Target, a PqqD family protein from unclassified Bacillota: MMQQLTLEMVIRRKKEISAADLGMEVAMLNEENGMYYALGEVGTRIWQLIENEVSIKTIVEQLLLEYEVEKDECEKDVFAFMDKMVASKLVYISNCI

Starting antibody Fv: VH: DVQLQESGPSLVKPSQTLSLTCSVTGDSISSILRSWIRKFPGNRLEYMGYVHGEDDTYYNPSLKSRISITRDTSKNQYYLDLNSVTTEDTATYYCANGGFDYWGQGTLVTVSA VL: DIVLTQSPATLSVTPGNSVSLSCRASQSINNILHWYQQKSHESPRLLIKYASTLESGIPSRFSGSGSGTDFTLSINSVETEDFGMYFCQQLMELPYTFGGGTKLEIK

This is the structural model for those sequences.
């Protein structure tokens, strides 16, 4: 939450995460800490987008192509979502390659 | 049932402004990205830019100083203005949805003295 | 800008045979690549999105594969209606860019 994520940061899935596709939703188990998580429709789409490492900027841009949403709202929601994913230890962040 | 249709002049003189309209039916233009693309003679496609929301626009840097993309949600239309055209701007101009699943039929614009 | 190089420039095929068209990116674009068909005097028609997802209404003889920098569009058992131009497009970063196209023509 208190981390300052930026659009240029790159997101990558942690390999310790087991995921089950439930159609419009994804259920995940972090095998390292034994915790379970569930994602709704938009969160599932973001999870799919980070199958390979990708910047937050690219995530936002792809969502703007796919969803009826204003840019500022989309950015805010993606940042909030990514804060939660990092805090839950589901993803890694990096500044650049 | 979603349709896009380009309209505007087919002939423009050098140094004038090229102005095109994309009319959209079967969908609202309000919150989805709306793009302009052009195809030059010789089959080269160029992404020109988009409009999305009130002030969310992108213009290809190659055109940034000459291009403006605007919209009128009450008419369900969006617009391309390309200033100071030259013969190198002769192309077929297309409008398209954000997902590029729907394109207009294209309109050939010839820039000739 | 990300450059997409399509090859071959022209591909001649007898209907009923299968073909593969190549698109190579100058840098990784993950799977964020679309394929289009464009026939004479028509607008582009989206065939494949995100490298491998077949667009609704497109015949199953079309398929896409690849990730990173190398992508392939395959057409199994080409039909006469398939002749025309094929373009790839990257949407990884703005400005979105297109390949130079491959012309599929009758042998």
């Amino acid at each position: 939450m208190m981390q300052q994520l930026t659009l240029e940061m790159v997101i990558r899935r942690k390999k310790e995460i087991s995921a089950a596709d439930l159609g419009m939703e994804v259920a995940m188990l972090n095998e390292e800490n034994g915790m379970y998580y569930a994602l709704g429709e938009v969160g599932t789409r973001i999870w799919q987008l980070i199958e390979n490492e990708v910047s937050i900027k690219t995530i936002v841009e792809q969502l703007l192509l796919e969803y009826e949403v204003e840019k500022d709202e989309c950015e805010k929601d993606v940042f909030a979502f990514m804060d939660k994913m990092v805090a839950s230890k589901l993803v890694y962040i990096s500044n650049c390659i | 049932d979603v349709q896009l249709q380009e309209s505007g002049p087919s002939l423009v003189k050098p140094s004038q402004t090229l102005s095109l309209t994309c009319s959209v039916t079967g969908d609202s233009i309000s919150s989805i990205l709306r793009s302009w693309i052009r195809k030059f003679p010789g089959n080269r496609l160029e992404y020109m830019g988009y409009v999305h929301g009130e002030d969310d626009t992108y213009y290809n840097p190659s055109l940034k100083s000459r291009i403006s993309i605007t919209r009128d949600t009450s008419k369900n239309q969006y617009y391309l203005d390309l200033n100071s055209v030259t013969t190198e701007d002769t192309a077929t101009y297309y409008c398209a949805n954000g997902g590029f699943d729907y394109w207009g039929q294209g309109t050939l614009v010839t820039v000739s003295a | 800008d990300i450059v997409l190089t399509q090859s071959p420039a022209t591909l001649s095929v007898t209907p009923g045979n299968s073909v593969s068209l190549s698109c190579r990116a100058s840098q990784s674009i993950n799977n964020i690549l679309h394929w289009y068909q464009q026939k004479s005097h028509e607008s582009p028609r989206l065939l494949i999105k995100y490298a491998s997802t077949l667009e609704s209404g497109i015949p199953s003889r079309f398929s896409g594969s690849g990730s990173g920098t190398d992508f392939t569009l395959s057409i199994n058992s080409v039909e006469t209606e398939d002749f025309g131009m094929y373009f790839c497009q990257q949407l990884m970063e703005l400005p979105y860019t297109f390949g130079g196209g491959t012309k599929l023509e009758i042998k």

The site combined a helical stretch of the target, including Q62, L65 and E66, with neighbouring loops around E53 and E68 to E70. The heavy chain met L65 and the region from E68 to K71, while the light chain met E53, Q62, L65 and E66. Numbering runs sequentially along each chain, without an antibody scheme. All structures and binding effects here came from computational prediction, not from experiments.

## Variant 1: light Y96M

Light Y96, in CDR-L3, rested against target L65. Methionine made a far poorer predicted binder, and the starting sequence remained the working design. The model could not place the variant reliably; a flexible chain may be a poor substitute for a broad ring beside this leucine.

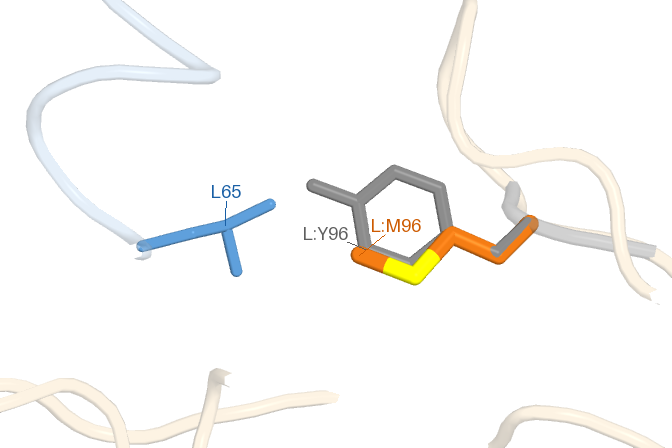
Light Y96M laid onto the earlier pose near target L65, with the old side chain gray, the new orange and the target blue. Throughout, dashed lines are the polar contacts of just the one model drawn; the description keeps to bonds found in a majority of the models.

## Variant 2: heavy L33V + G99P

Heavy L33 (CDR-H1) lay against target L65, which heavy G99 (CDR-H3) only grazed. The pair was predicted to improve binding and became the working design. V33 reached both L64 and L65, P99 settled against L65, and the light M92 backbone gained a hydrogen bond to target T58. Compact nonpolar side chains probably fitted the leucines more closely, though neither substitution was tested alone.

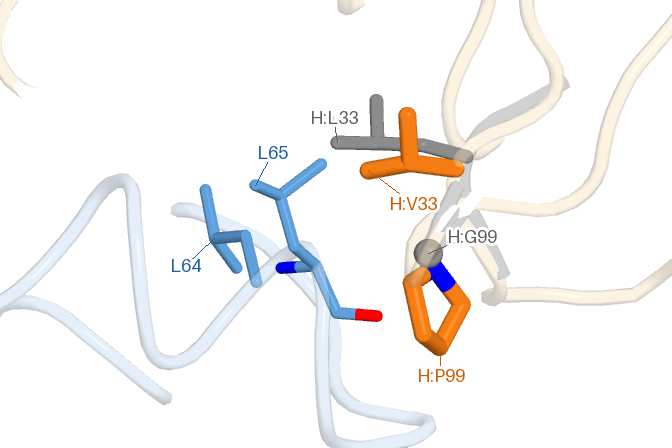
Heavy L33V + G99P with target L64 and L65.

## Variant 3: heavy V33W + light L94N

Heavy V33 contacted target L64 and L65, and light L94 brushed E61. By the model, this variant was far less likely to bind. W33 extended to E61 and N94 remained marginal, but heavy P99 lost L65 and heavy S31 lost its backbone hydrogen bond to target V69. The large ring may have displaced its neighbours, although L94N could have contributed.

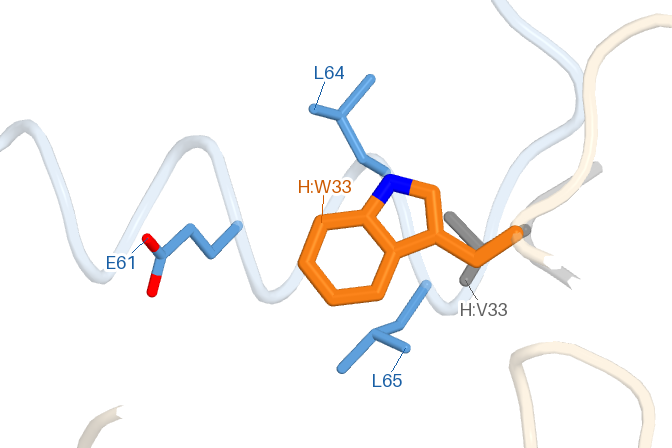
Heavy V33W with target E61, L64 and L65.

## Variant 4: heavy S31D + I32V

Heavy S31 touched target E68 and V69 and hydrogen-bonded to E70 and the V69 backbone; heavy I32 had no lasting contact. Predicted binding was about the same, so neither substitution was kept. D31 retained the backbone bond but lost the one to E70 and brought negative charge near both glutamates. A new contact between V32 and E68 may have offset this.

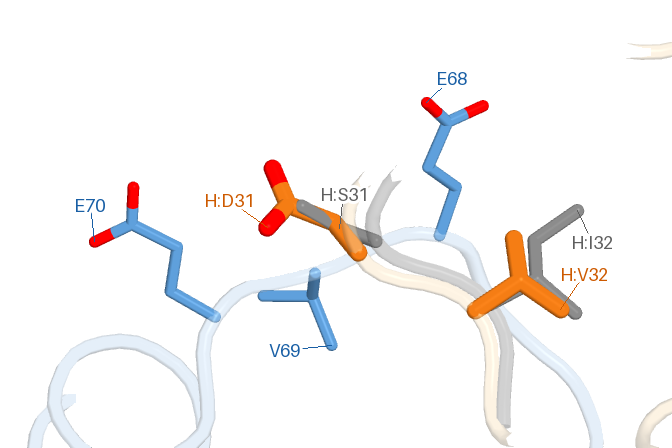
Heavy S31D + I32V with target E68, V69 and E70.

## Variant 5: heavy V33L + D55R

Heavy V33 sat against target L64 and L65, while heavy D55 made no consistent contact. The result was a poorer predicted binder. L33 touched only L65, R55 found no partner, and heavy S31 lost its bond to target E70 and some contact with V69. This suggested that valine fitted better, without excluding an effect of the charge reversal.

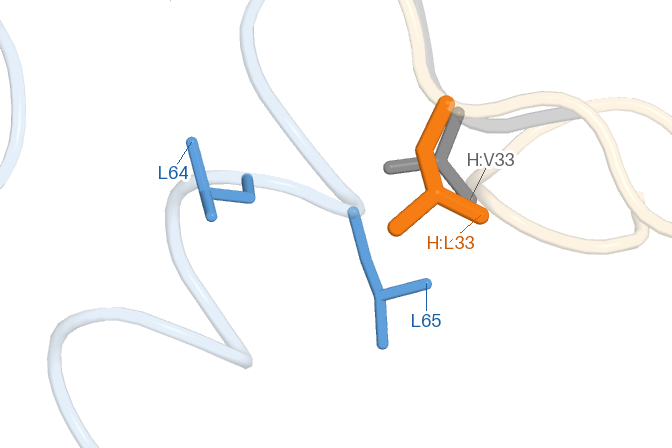
Heavy V33L with target L64 and L65.

## Variant 6: heavy H52Q + light M92N

Heavy H52 (CDR-H2) hydrogen-bonded to the target V69 backbone and lay along E70 and K71. Light M92 touched target V54 and bonded to T58 through its own backbone. Together the substitutions were predicted to impair binding severely. No dependable complex emerged, leaving open whether losing the ring, the nonpolar methionine or both mattered.

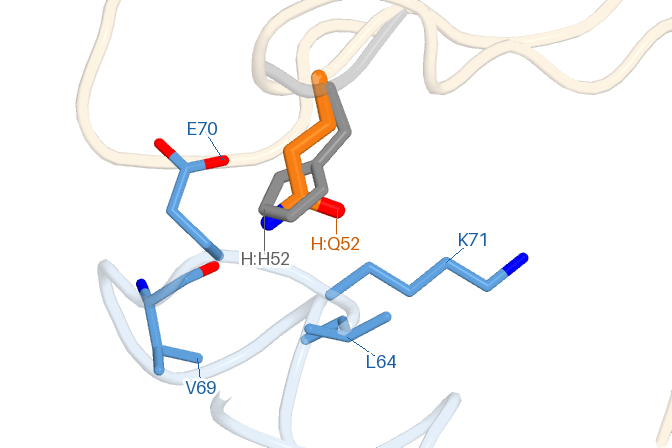
Heavy H52Q laid onto the earlier pose near target L64, V69, E70 and K71.

## Variant 7: light N30K

Light N30 (CDR-L1) touched target N52 and hydrogen-bonded to the E53 backbone. With lysine, the model judged binding less likely. K30 kept N52 but lost the bond, and the link from light M92 to T58 also went, despite added contact from light Y50 to L49 and Q62. A short amide apparently suited this backbone better than a long positive chain.

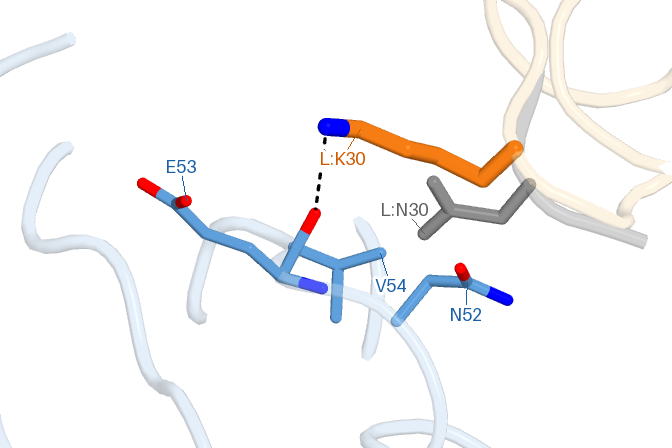
Light N30K with target N52, E53 and V54.

## Variant 8: light Y50L + L94Y

Light Y50 (CDR-L2) hydrogen-bonded to target R45, Q62 and E66, whereas light L94 scarcely reached E61. This was a much poorer predicted binder. Its placement was too uncertain to show whether removing one tyrosine or adding the other was responsible.

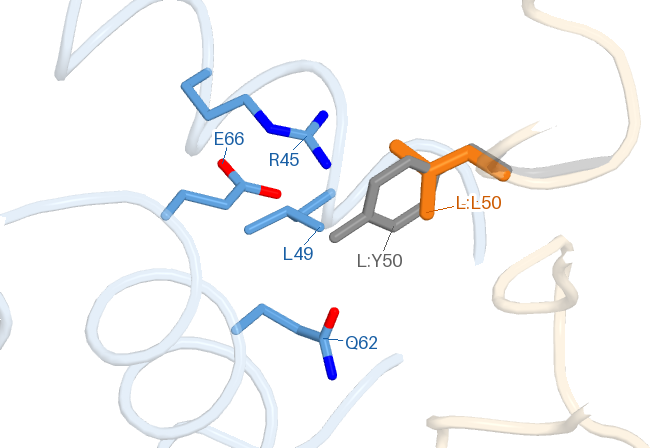
Light Y50L laid onto the earlier pose near target R45, L49, Q62 and E66.

## Variant 9: light Y96G

Light Y96 still covered target L65. Glycine was predicted to impair binding greatly. G96 made no stable contact, heavy S31 lost some contact with target V69, and light M92 lost its bond to T58. Taken with Y96M, this suggested that the ring supported the wider interface.

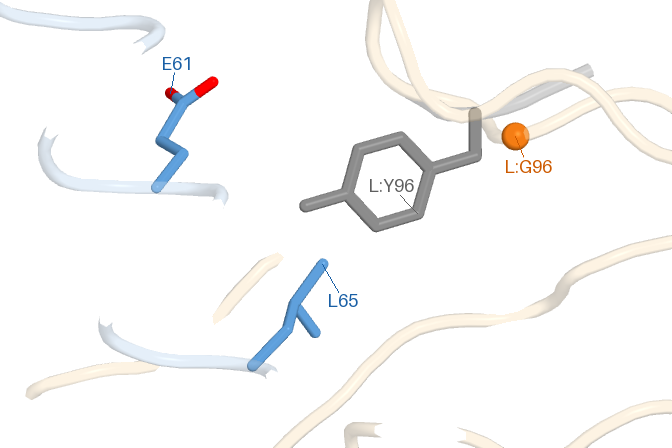
Light Y96G with target E61 and L65.

## Variant 10: heavy S30T + P99W

Heavy S30 only skimmed target E68, and heavy P99 pressed against L65. Binding became far less likely, by the model, which found no trustworthy arrangement. Tryptophan crowding L65 was a plausible cause, but the substitutions were not separated.

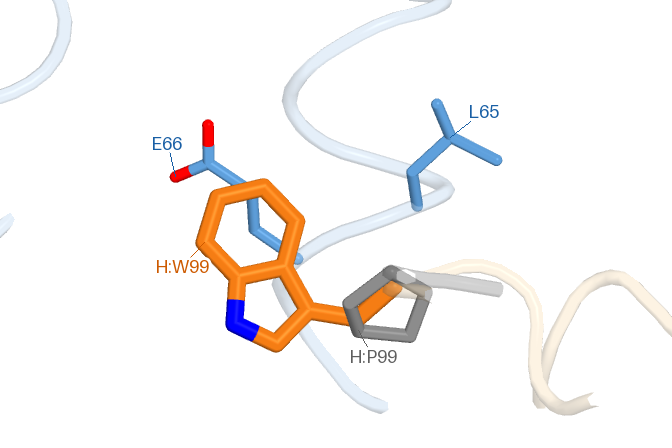
Heavy P99W with target L65 and E66.

## Variant 11: light Y50W

Light Y50 formed hydrogen bonds with target R45, Q62 and E66. Tryptophan left predicted binding essentially unchanged and was not adopted. W50 lay against the same residues without those bonds, so its broader surface may have compensated.

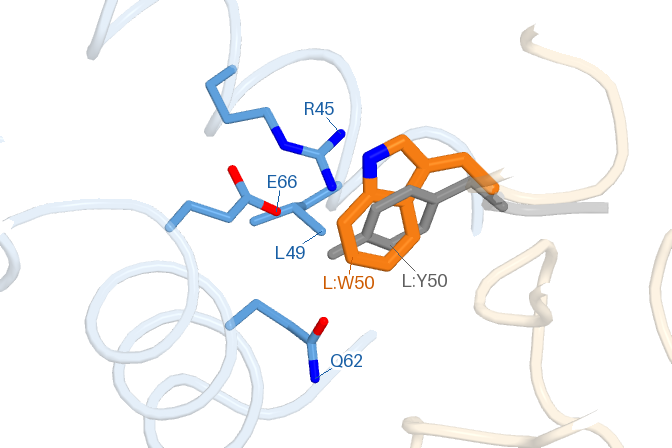
Light Y50W with target R45, L49, Q62 and E66.

## Variant 12: light N31Y

Light N31 made only glancing contact with target E51. Tyrosine gave a far poorer predicted binder. Y31 hydrogen-bonded to the Q48 and L49 backbones and touched L49 and N52, while light N30 gained a bond to N52. However, light Y50 lost its bond to R45 and light M92 its bond to T58. The ring may have shifted the light chain, but the contacts did not explain so large a drop.

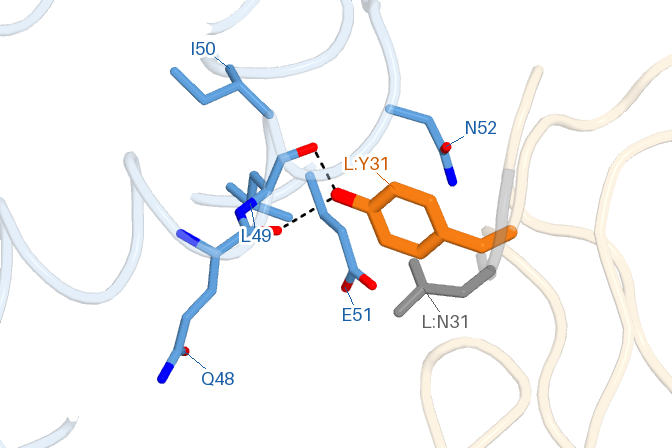
Light N31Y with target Q48, L49, I50, E51 and N52.

## Variant 13: heavy H52R

Heavy H52 held the target V69 backbone and bordered E70 and K71. Arginine was predicted to impair binding. R52 kept the hydrogen bond and touched L64 and K71, but left E70. Heavy S31 lost its bond to V69, heavy V33 its contact with L64, and light M92 its bond to T58. The longer, positive side chain probably fitted poorly beside K71.

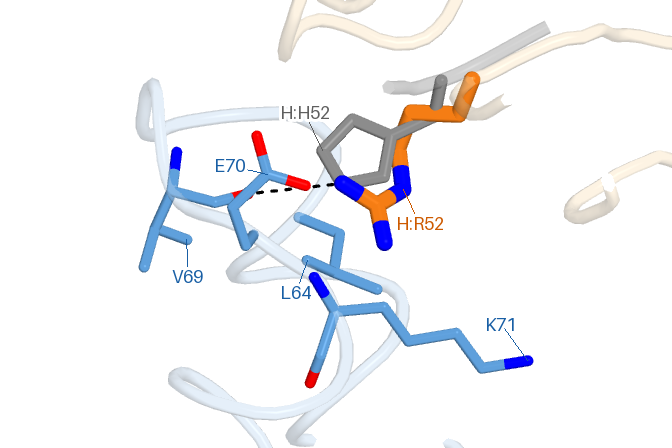
Heavy H52R with target L64, V69, E70 and K71.

## Variant 14: light Y50S + L91P

Light Y50 bonded to target R45, Q62 and E66, and the light L91 backbone bonded to Q62. The variant was about as likely to bind, by the model, and the working design stood. S50 hardly reached R45, P91 preserved the backbone bond, and light M92 touched T58 without hydrogen-bonding to it. The tyrosine's bonds thus seemed dispensable, unless proline compensated.

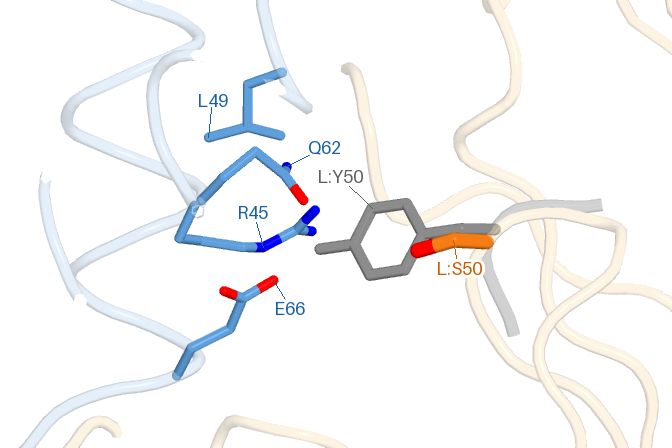
Light Y50S with target R45, L49, Q62 and E66.

## Variant 15: light L94M

Light L94 lay at the fringe of target E61. Methionine made a comparable predicted binder and was not retained. M94 contacted E61 more fully, but nonpolar contact with a charged side chain presumably offered little.

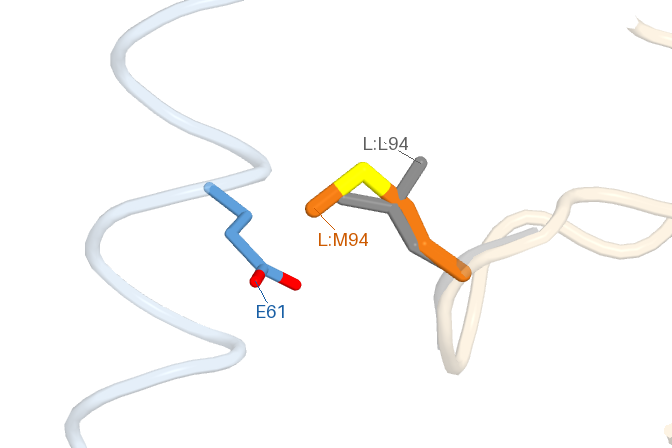
Light L94M with target E61.

## Variant 16: light I32F

Light I32 (CDR-L1) only brushed target T58 and Q62. Phenylalanine produced a better predicted binder and joined the working design. F32 nestled against L49, V54, T58 and Q62, probably filling a partly hydrophobic space that isoleucine had left open.

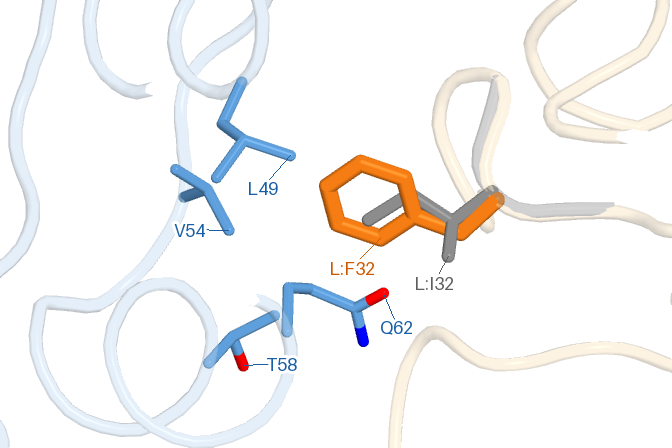
Light I32F with target L49, V54, T58 and Q62.

## Variant 17: heavy V33Q

Heavy V33 leaned on target L64 and L65. Glutamine made binding less likely, according to the model. Q33 only grazed the leucines, and heavy S31 lost its hold on target V69 and E70. A polar amide seemed ill suited to this nonpolar patch.

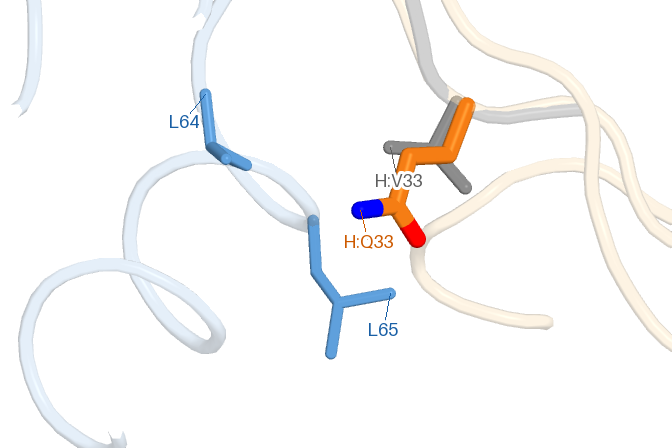
Heavy V33Q with target L64 and L65.

## Variant 18: heavy D56R

Heavy D56 (CDR-H2) formed a salt bridge with target K71. Arginine was predicted to impair binding sharply. The model gave no reliable placement, plausibly because an attractive charge pair had become repulsive.

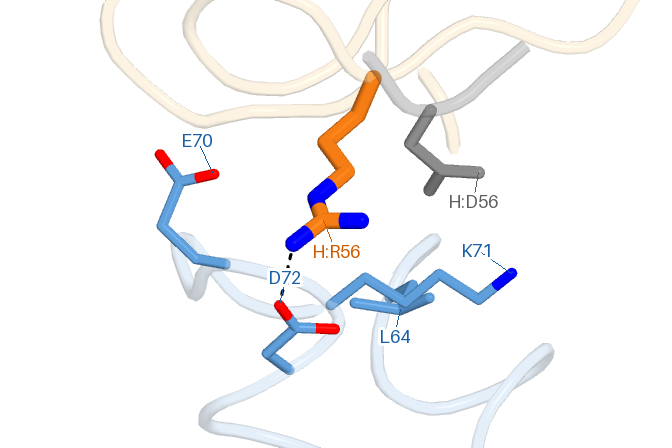
Heavy D56R with target L64, E70, K71 and D72.

## The resulting design

Variant 16 was the best overall, carrying heavy L33V + G99P and light I32F. It was a far better predicted binder than the start, with a moderately confident interface.

Final sequence: VH: DVQLQESGPSLVKPSQTLSLTCSVTGDSISSIVRSWIRKFPGNRLEYMGYVHGEDDTYYNPSLKSRISITRDTSKNQYYLDLNSVTTEDTATYYCANGPFDYWGQGTLVTVSA VL: DIVLTQSPATLSVTPGNSVSLSCRASQSINNFLHWYQQKSHESPRLLIKYASTLESGIPSRFSGSGSGTDFTLSINSVETEDFGMYFCQQLMELPYTFGGGTKLEIK

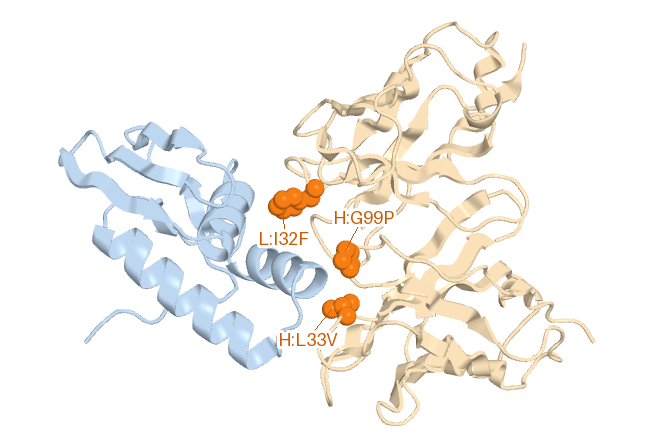
The final complex, with the target pale blue, the binder pale orange and changed side chains as orange spheres.

## What the predictions favored

The predictions favored close nonpolar contact in two areas. Around target L64 and L65, that meant compact heavy V33 and P99, alongside heavy F100 and the ring of light Y96. Against target L49, V54, T58 and Q62, it meant an aromatic side chain at light 32.

The preferred polar partners were acidic heavy D56 for target K71, heavy H52 for the V69 backbone, and the short amide of light N30 for the E53 backbone. Heavy S31 also held V69 through its backbone, as light L91 did Q62. Light 50 accepted tryptophan, or serine together with L91P, with no predicted gain.

The model argued against positive side chains at heavy 52, heavy 56 and light 30, glutamine at heavy 33, removal of the light 96 ring, and tyrosine at light 31. Tryptophan at heavy 33 or 99 also looked unfavorable, although each was tested only alongside another substitution.